# Side-chain choices in a minibinder against a ClbS/DfsB family protein

A site that mixes aromatic rings with charged and hydroxyl groups poses a chemical problem: a binder must cover the nonpolar surface without stranding polar groups away from water. Such a site, formed by the helices and loops of a ClbS/DfsB family four-helix bundle protein from Halolactibacillus, was approached here with a 72-residue minibinder.

Target sequence, possibly a single domain: MVKPKTKETLIEQAHRQFNQMFNMLEGLSSEDKMTAFSFDKPKSDQAAHWTRDKNLRDIYIHLYEWHKLLINWLTTNLNNQSSAFLPNAYNWKTYGDMNMMFWEKHQITSYDHAEKMLKNSHREVMDLIANLDEKGLFEKGFYDWSGTTSIGSYCVSATCSHYEWAMNKMKRHRKKVLS

Starting binder sequence: SLTEEEERQIEDIDRRLSEREDPAIVGFIIMQLEGGKKLASVLAYLESNANVVRENAELIRMLREFKRELGE

Folding the sequences together gives this model.
Amino acid sequence: MVKPKTKETLIEQAHRQFNQMFNMLEGLSSEDKMTAFSFDKPKSDQAAHWTRDKNLRDIYIHLYEWHKLLINWLTTNLNNQSSAFLPNAYNWKTYGDMNMMFWEKHQITSYDHAEKMLKNSHREVMDLIANLDEKGLFEKGFYDWSGTTSIGSYCVSATCSHYEWAMNKMKRHRKKVLS
Amino acid sequence: SLTEEEERQIEDIDRRLSEREDPAIVGFIIMQLEGGKKLASVLAYLESNANVVRENAELIRMLREFKRELGE
């Protein structure tokens, strides 16, 4: 995946990847969409998310929660109230514990509800991006609360990068259930 | 302030990490590099926690390889 570096390419690519993700799944039955993953993990890949995410609902929740981190961070800081991107209880060494907390919190959330939550959060993220200009999005250090990088990098991470990651798992699930 | 070659190196690292790893931690690593931090510094930060090393062994191996490739 080539990461977008402009507002226009970010918006186009994020919407395109989001739509591709759901178009792939619309070819599956309701039963297949709710079936637990049974695909083989990459042999050399022991990343925790291969164990954490049991089904499509868990993927939707993970995407949704990372959208919410972004939305809260953007709206709080753009409203001149200080906030770090990760909640105070976590840091980039303990982000995996945060992801497990998100996973556990939503084990009672239905597939259909998680899907609606994700579609709504994508729209909210895209609305926020649309209201920022090119400099605000992609000039490094334009906002001091993004440190030495741009808030566009955070937006790309929570959208394009996460959608690419999600589609890789969805493709493996689709291949397995259609085989 | 990053050169074109540095940007290409970061894009290559991003692609190679993204094929295997959680986009959240990949995003963090790439943001640090794009902001001008050395790969060695990002690796040292992550390696300082024994749980991170144990739970993310493949990530740590890849970062060590990248550090060698960059001559750091």
């Amino acid at each position: 995946m080539v990461k977008p570096k402009t507002k226009e390419t970010l918006i186009e690519q994020a919407h395109r990847q989001f739509n591709q993700m759901f178009n792939m799944l619309e070819g599956l039955s309701s039963e297949d969409k709710m079936t637990a993953f049974s695909f083989d993990k990459p042999k050399s890949d022991q990343a925790a998310h291969w164990t954490r995410d049991k089904n499509l609902r868990d993927i939707y929740i993970h995407l949704y929660e990372w959208h919410k981190l972004l939305i809260n961070w953007l709206t709080t800081n753009l409203n001149n109230q200080s906030s770090a991107f990760l909640p105070n209880a976590y840091n980039w060494k303990t982000y995996g514990d945060m992801n497990m907390m998100f996973w556990e919190k939503h084990q009672i959330t239905s597939y259909d509800h998680a899907e609606k939550m994700l579609k709504n959060s994508h729209r909210e993220v895209m609305d926020l991006i649309a209201n920022l200009d090119e400099k605000g999005l992609f000039e490094k250090g334009f906002y001091d609360w993004s440190g030495t990088t741009s808030i566009g990098s955070y937006c790309v991470s929570a959208t394009c990068s996460h959608y690419e990651w999600a589609m890789n798992k969805m493709k493996r699930h689709r291949k397995k259930v259609l085989s | 302030s990053l050169t074109e070659e540095e940007e290409r190196q970061i894009e290559d690292i991003d692609r190679r990490l993204s094929e295997r790893e959680d986009p959240a931690i990949v995003g963090f690593i790439i943001m640090q590099l794009e902001g001008g931090k050395k790969l060695a510094s990002v690796l040292a930060y992550l390696e300082s926690n024994a749980n991170v090393v144990r739970e993310n062994a493949e990530l740590i191996r890849m970062l060590r390889e990248f550090k060698r490739e960059l001559g750091e």

All structures and outcomes came from a structural model and, however plausible, remain untested predictions. Every mutation was made in the binder, and each variant was compared with the reference, the best design up to that point.

## 1. p.Asp22Ser and p.Glu34Tyr

Binder Asp22, in a loop, lay against target His49 and formed a salt bridge with Arg52. Glu34, in binder helix 2, hydrogen-bonded to target Ser153 and, through a backbone contact, Lys140. Replacing both was predicted to be harmful. Ser22 and Tyr34 only grazed the target, so the lost polar bonds probably mattered, though the costs could not be separated.

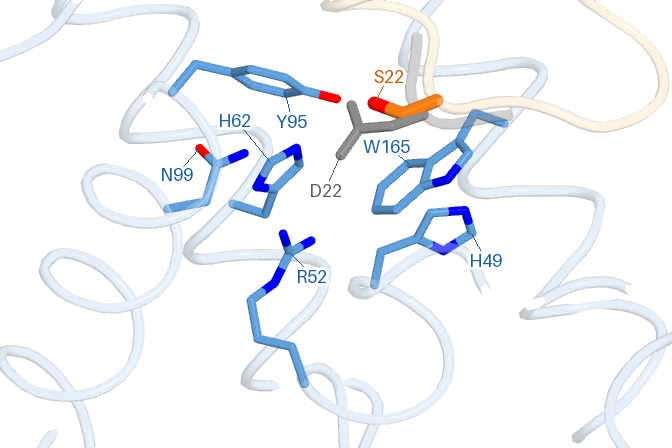
The p.Asp22Ser site with target His49, Arg52, Tyr95 and Trp165; the old side chain is gray, the new one orange and target residues blue. Throughout, dashed lines are the polar contacts of just the one model drawn; the description keeps to bonds found in a majority of the models.

## 2. p.Asp14Leu and p.Ile30Ser

Asp14, in binder helix 1, formed a salt bridge with target Lys3, while Ile30 in helix 2 had no lasting target contact. The model predicted a harmful effect. Leu14 left the interface, although binder Ser30 and Glu34 both picked up Lys3. These bonds may not have compensated for losing the aspartate, or for removing a hydrophobic residue that could have supported the binder's fold.

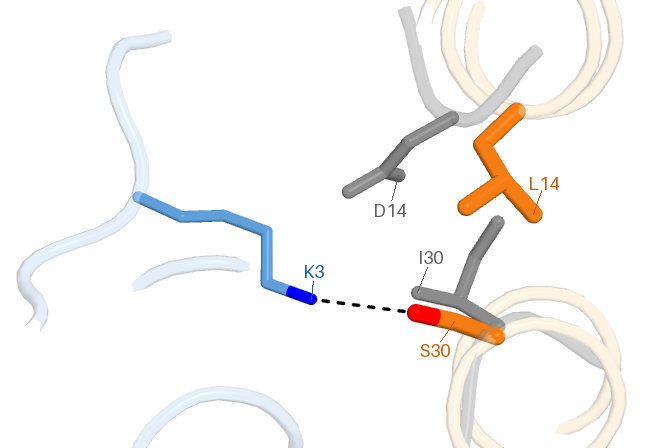
Mutations p.Asp14Leu and p.Ile30Ser with target Lys3.

## 3. p.Glu21Gln and p.Glu58Asp

The binder's loop residue Glu21 sat near the like charge of target Asp45, and Glu58 in helix 5 brushed target Ser44 and Gln46. These mutations were predicted to be harmless but brought no gain, so the reference stayed. Gln21 made no persistent contact, Asp58 remained peripheral, and binder Arg20 bonded to the target's Ser44 backbone. The repulsion that was removed had apparently cost little.

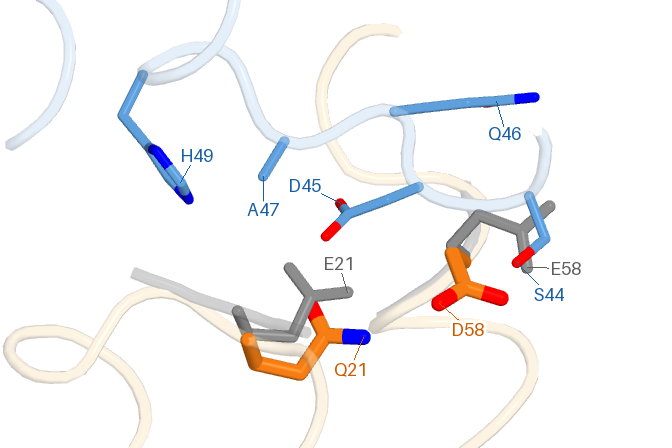
Mutations p.Glu21Gln and p.Glu58Asp with target Ser44, Asp45 and Gln46.

## 4. p.Ala24Glu and p.Gly35Asn

In binder helix 2, Ala24 rested on target Trp66 and Tyr95, and Gly35 scarcely reached Thr148. The pair was predicted to be harmless, without displacing the reference. Glu24 hydrogen-bonded to target His62, Asn99 and His162, and Asn35 to Thr148. However, binder Met31 lost target Thr149, and binder Glu55 approached the like-charged target Asp97. Those changes, or the cost of burying a carboxylate among aromatic rings, may have cancelled the new bonds.

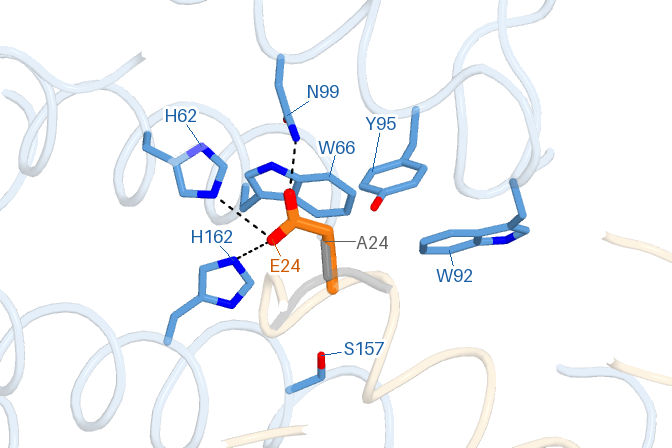
Mutation p.Ala24Glu with target His62, Trp66, Tyr95, Asn99 and His162.

## 5. p.Glu11Thr and p.Ile25Tyr

Glu11 in binder helix 1 paired with target Lys5, and Ile25 in helix 2 packed against target Tyr95. The predicted effect was harmful. Tyr25 kept that packing and added a hydrogen bond to the target's Trp92 backbone, but Thr11 had no partner. The missing salt bridge was a plausible cause, although the bulkier tyrosine could also have contributed.

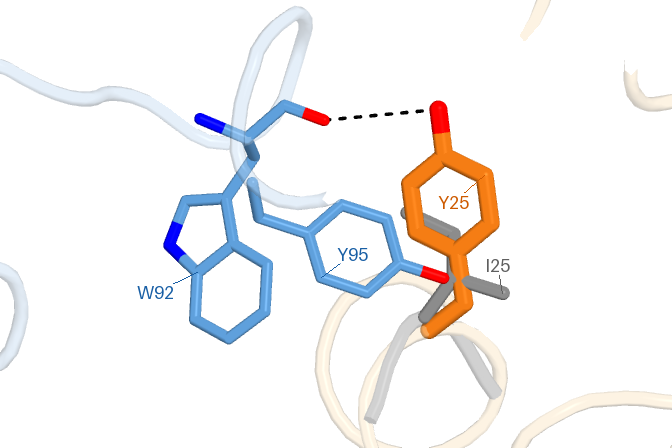
Mutation p.Ile25Tyr with target Trp92 and Tyr95.

## 6. p.Glu21Asn and p.Gly35Val

Binder Glu21, near target Asp45, was changed together with Gly35, at the fringe of target Thr148. This variant was predicted to be very harmful. It could not be placed reliably on the target, so no contacts explained the result. Both positions had accepted other residues; a β-branched valine might have strained the end of helix 2, but Asn21 could not be excluded.

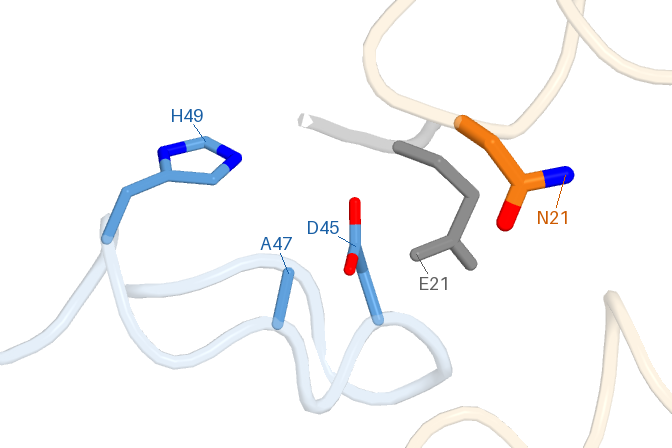
Mutation p.Glu21Asn with target Asp45, Ala47 and His49.

## 7. p.Tyr45Arg

Tyr45, in binder helix 3, lay against Trp92 and Lys93 of a target loop. Arginine here was predicted to be severely harmful. It still touched Trp92 but lost Lys93, suggesting that a flexible cation was a poor substitute for a flat ring beside a lysine.

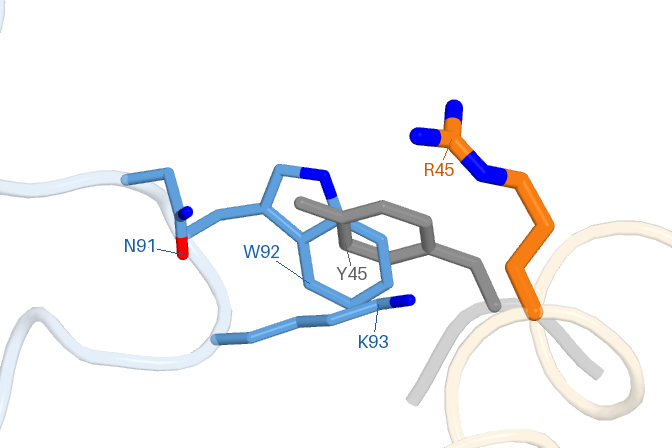
Mutation p.Tyr45Arg with target Asn91, Trp92 and Lys93.

## 8. p.Glu11Lys and p.Met31Val

Binder Glu11 formed the salt bridge to target Lys5, and Met31 in helix 2 spanned target Thr149, Ser153 and Tyr154. Together, the mutations were predicted to be harmful. Lys11 made no lasting contact, and the shorter Val31 missed Ser153. Both variants lacking Glu11 had thus fared worse, consistent with a useful charge pair, though neither isolated it.

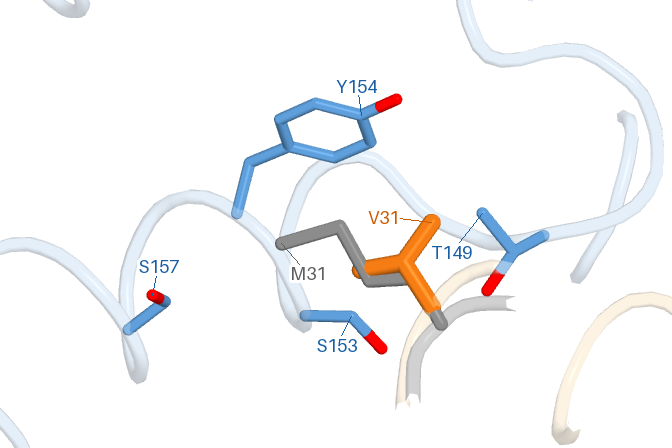
Mutation p.Met31Val with target Thr149, Ser153 and Tyr154.

## 9. p.Gly27Asp

Gly27, in binder helix 2, made only glancing contact with target Ser157. Aspartate was predicted to be helpful, and this variant became the reference. Asp27 formed a salt bridge with target Lys3 and hydrogen bonds with Ser157 and Ser161. The short carboxylate probably filled a vacant space in which both a counter-charge and hydroxyl donors were within reach.

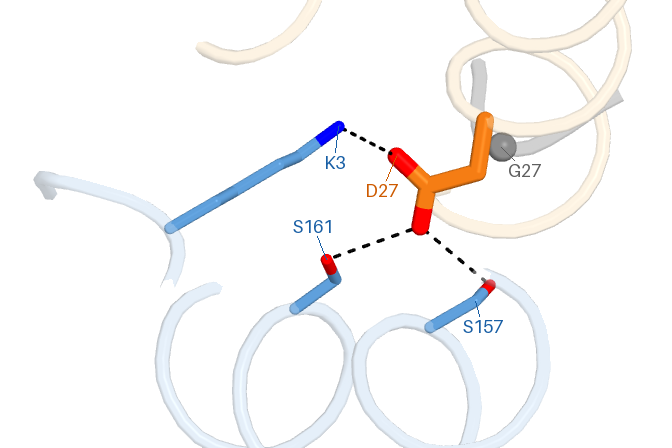
Mutation p.Gly27Asp with target Lys3, Ser157 and Ser161.

## 10. p.Asp14Tyr and p.Tyr45Gln

Binder Asp14 paired with target Lys3, while Tyr45 covered target Trp92 and Lys93. The prediction for this combination was strongly harmful. Tyr14 packed against target Met1 and Lys3, whose salt bridges with binder Asp14 and Asp27 gave way to one with Glu34. Gln45 lost touch with the target. Disruption at either patch, or both, could have caused the decline.

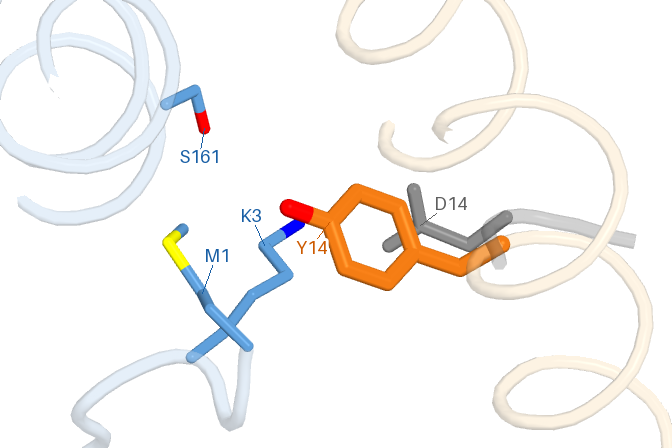
Mutation p.Asp14Tyr with target Met1, Lys3 and Ser161.

## 11. p.Leu46Glu

Leu46, in binder helix 3, only skimmed target Trp92 and Lys93. Glutamate was predicted to be highly harmful, and no dependable binding arrangement emerged. So little target contact could hardly explain this; the leucine may instead have supported the binder's core, where a charge would be costly.

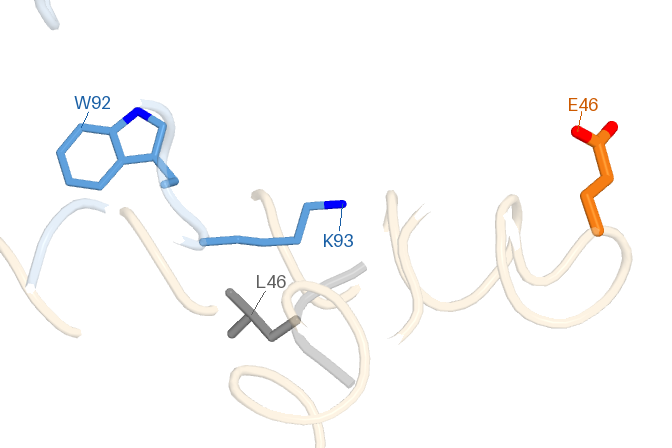
Mutation p.Leu46Glu, laid onto the reference's pose, with target Trp92 and Lys93.

## 12. p.Tyr45Leu

Leucine replaced the ring of binder Tyr45, which rested on target Trp92 and Lys93. The change was predicted to be very harmful. Leu45 retained only Trp92, while binder Ala24 gained packing against target Tyr95. Since arginine, glutamine and leucine all lost Lys93, the position seemed to need tyrosine's broad ring, and perhaps its hydroxyl, beyond hydrophobicity alone.

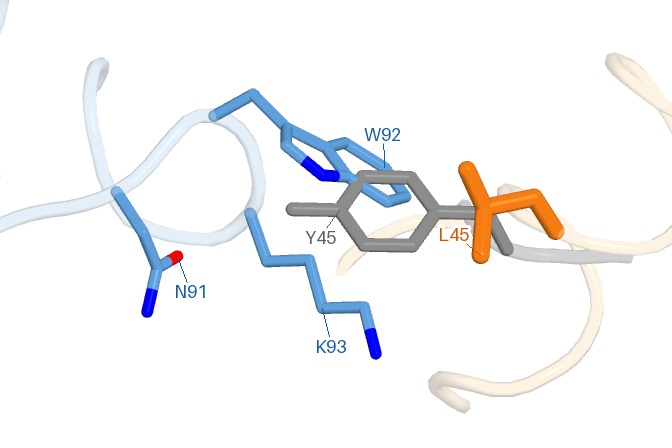
Mutation p.Tyr45Leu with target Asn91, Trp92 and Lys93.

## 13. p.Arg20Tyr and p.Glu58Asn

Arg20, in binder helix 1, hydrogen-bonded to target Ser44, and binder Glu58 lightly touched Ser44 and Gln46. The pair was predicted to be helpful and was carried forward. Tyr20 packed against target Ala47, and Asn58 bonded to the Ser44 backbone. Binder Glu21 also gained a backbone hydrogen bond with target His49, packing against Trp50 and a salt bridge with Arg172. This region had apparently settled more closely onto the target, though neither mutation could be credited alone.

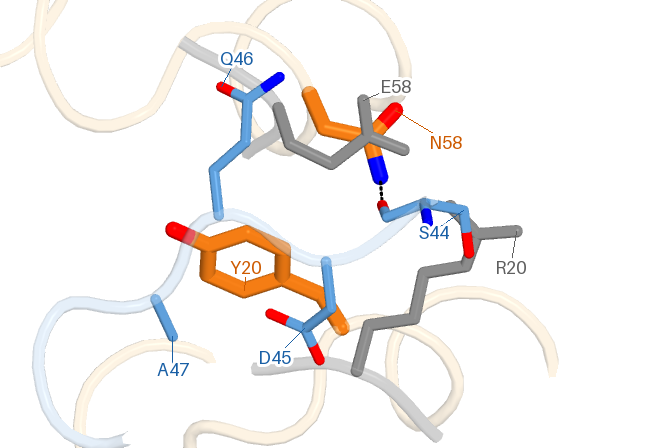
Mutations p.Arg20Tyr and p.Glu58Asn with target Ser44, Asp45, Gln46 and Ala47.

## 14. p.Glu34Leu and p.Asn58Ser

Binder Glu34 had a backbone hydrogen bond with target Lys140, and Asn58 bonded to the target's Ser44 backbone. Their replacement was predicted to be harmless, and the reference was unchanged. Leu34 and Ser58 preserved both bonds, which probably explained the tolerance. Elsewhere, binder Glu7 paired with target Lys140, while binder Tyr45 lost a hydrogen bond to the target's Trp92 backbone.

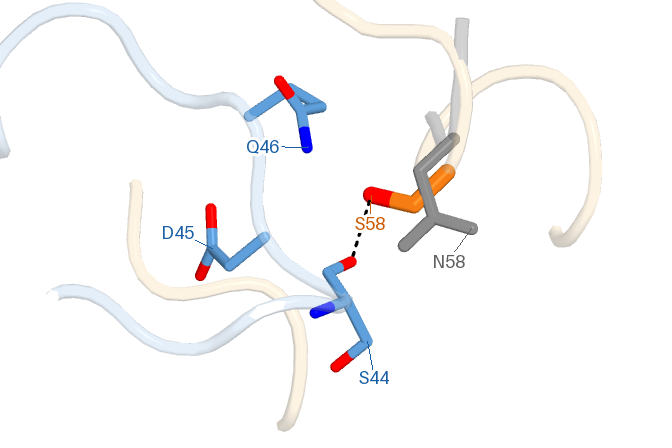
Mutation p.Asn58Ser with target Ser44, Asp45 and Gln46.

## 15. p.Asn49Gln and p.Val52Phe

Asn49, in a binder loop, and Val52, in helix 4, both lay against target Lys93. Enlarging them was predicted to be helpful, giving a new reference. Both kept Lys93, and Phe52 also reached target Tyr95. Binder Tyr20 shifted from target Ala47 to Pro42 and made backbone hydrogen bonds with His49 and Trp50, which binder Glu21 released. Wider aromatic packing was a likely benefit, but was not separated from the effect of Gln49.

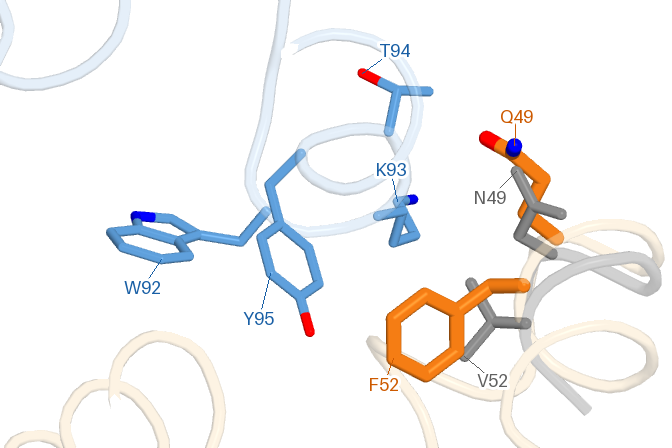
Mutations p.Val52Phe and p.Asn49Gln with target Trp92, Lys93, Thr94 and Tyr95.

## The final design and the target's preferences

The best design combined p.Arg20Tyr, p.Gly27Asp, p.Asn49Gln, p.Val52Phe and p.Glu58Asn. It was predicted to be far better than the starting binder, with a confidently modelled interface.

Final binder sequence: SLTEEEERQIEDIDRRLSEYEDPAIVDFIIMQLEGGKKLASVLAYLESQANFVRENANLIRMLREFKRELGE

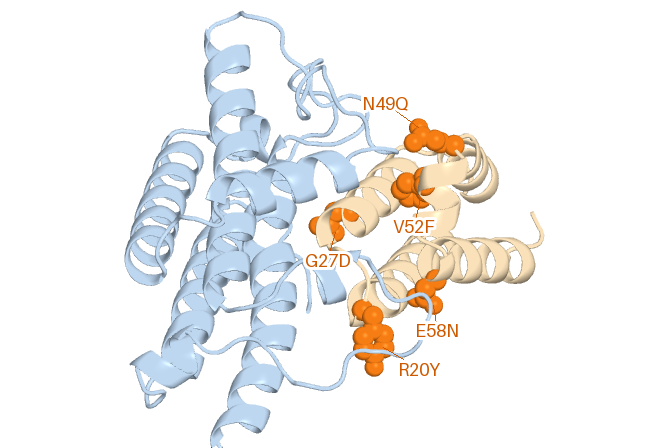
The final complex, with the target pale blue, the binder pale orange and side chains that differ from the start as orange spheres.

The predictions favored a nonpolar face on binder helix 2, with Pro23 against target His162 and Trp165, Ala24 against Trp66, Ile25 against Tyr95, Phe28 against Trp92, and Met31 against Thr149, Ser153 and Tyr154. Beside this face, they favored short acids at binder positions 14 and 27 for target Lys3, with Asp27 also accepting hydrogen bonds from target Ser157 and Ser161.

The target loop around Lys93 was best served by binder Tyr45, together with Gln49 and Phe52. The loop around target Pro42 and Asp45 suited binder Tyr20 paired with a neutral polar residue at position 58.

The predictions argued most clearly against non-aromatic residues at binder position 45 and a charge at position 46. Less directly, they discouraged removing the acids at 11, 14 and 22, shortening Met31, or combining Asn21 with Val35. Added hydrogen bonds were not sufficient in themselves; the favored variants extended the interface while preserving its aromatic packing and its charge pairing with target Lys3.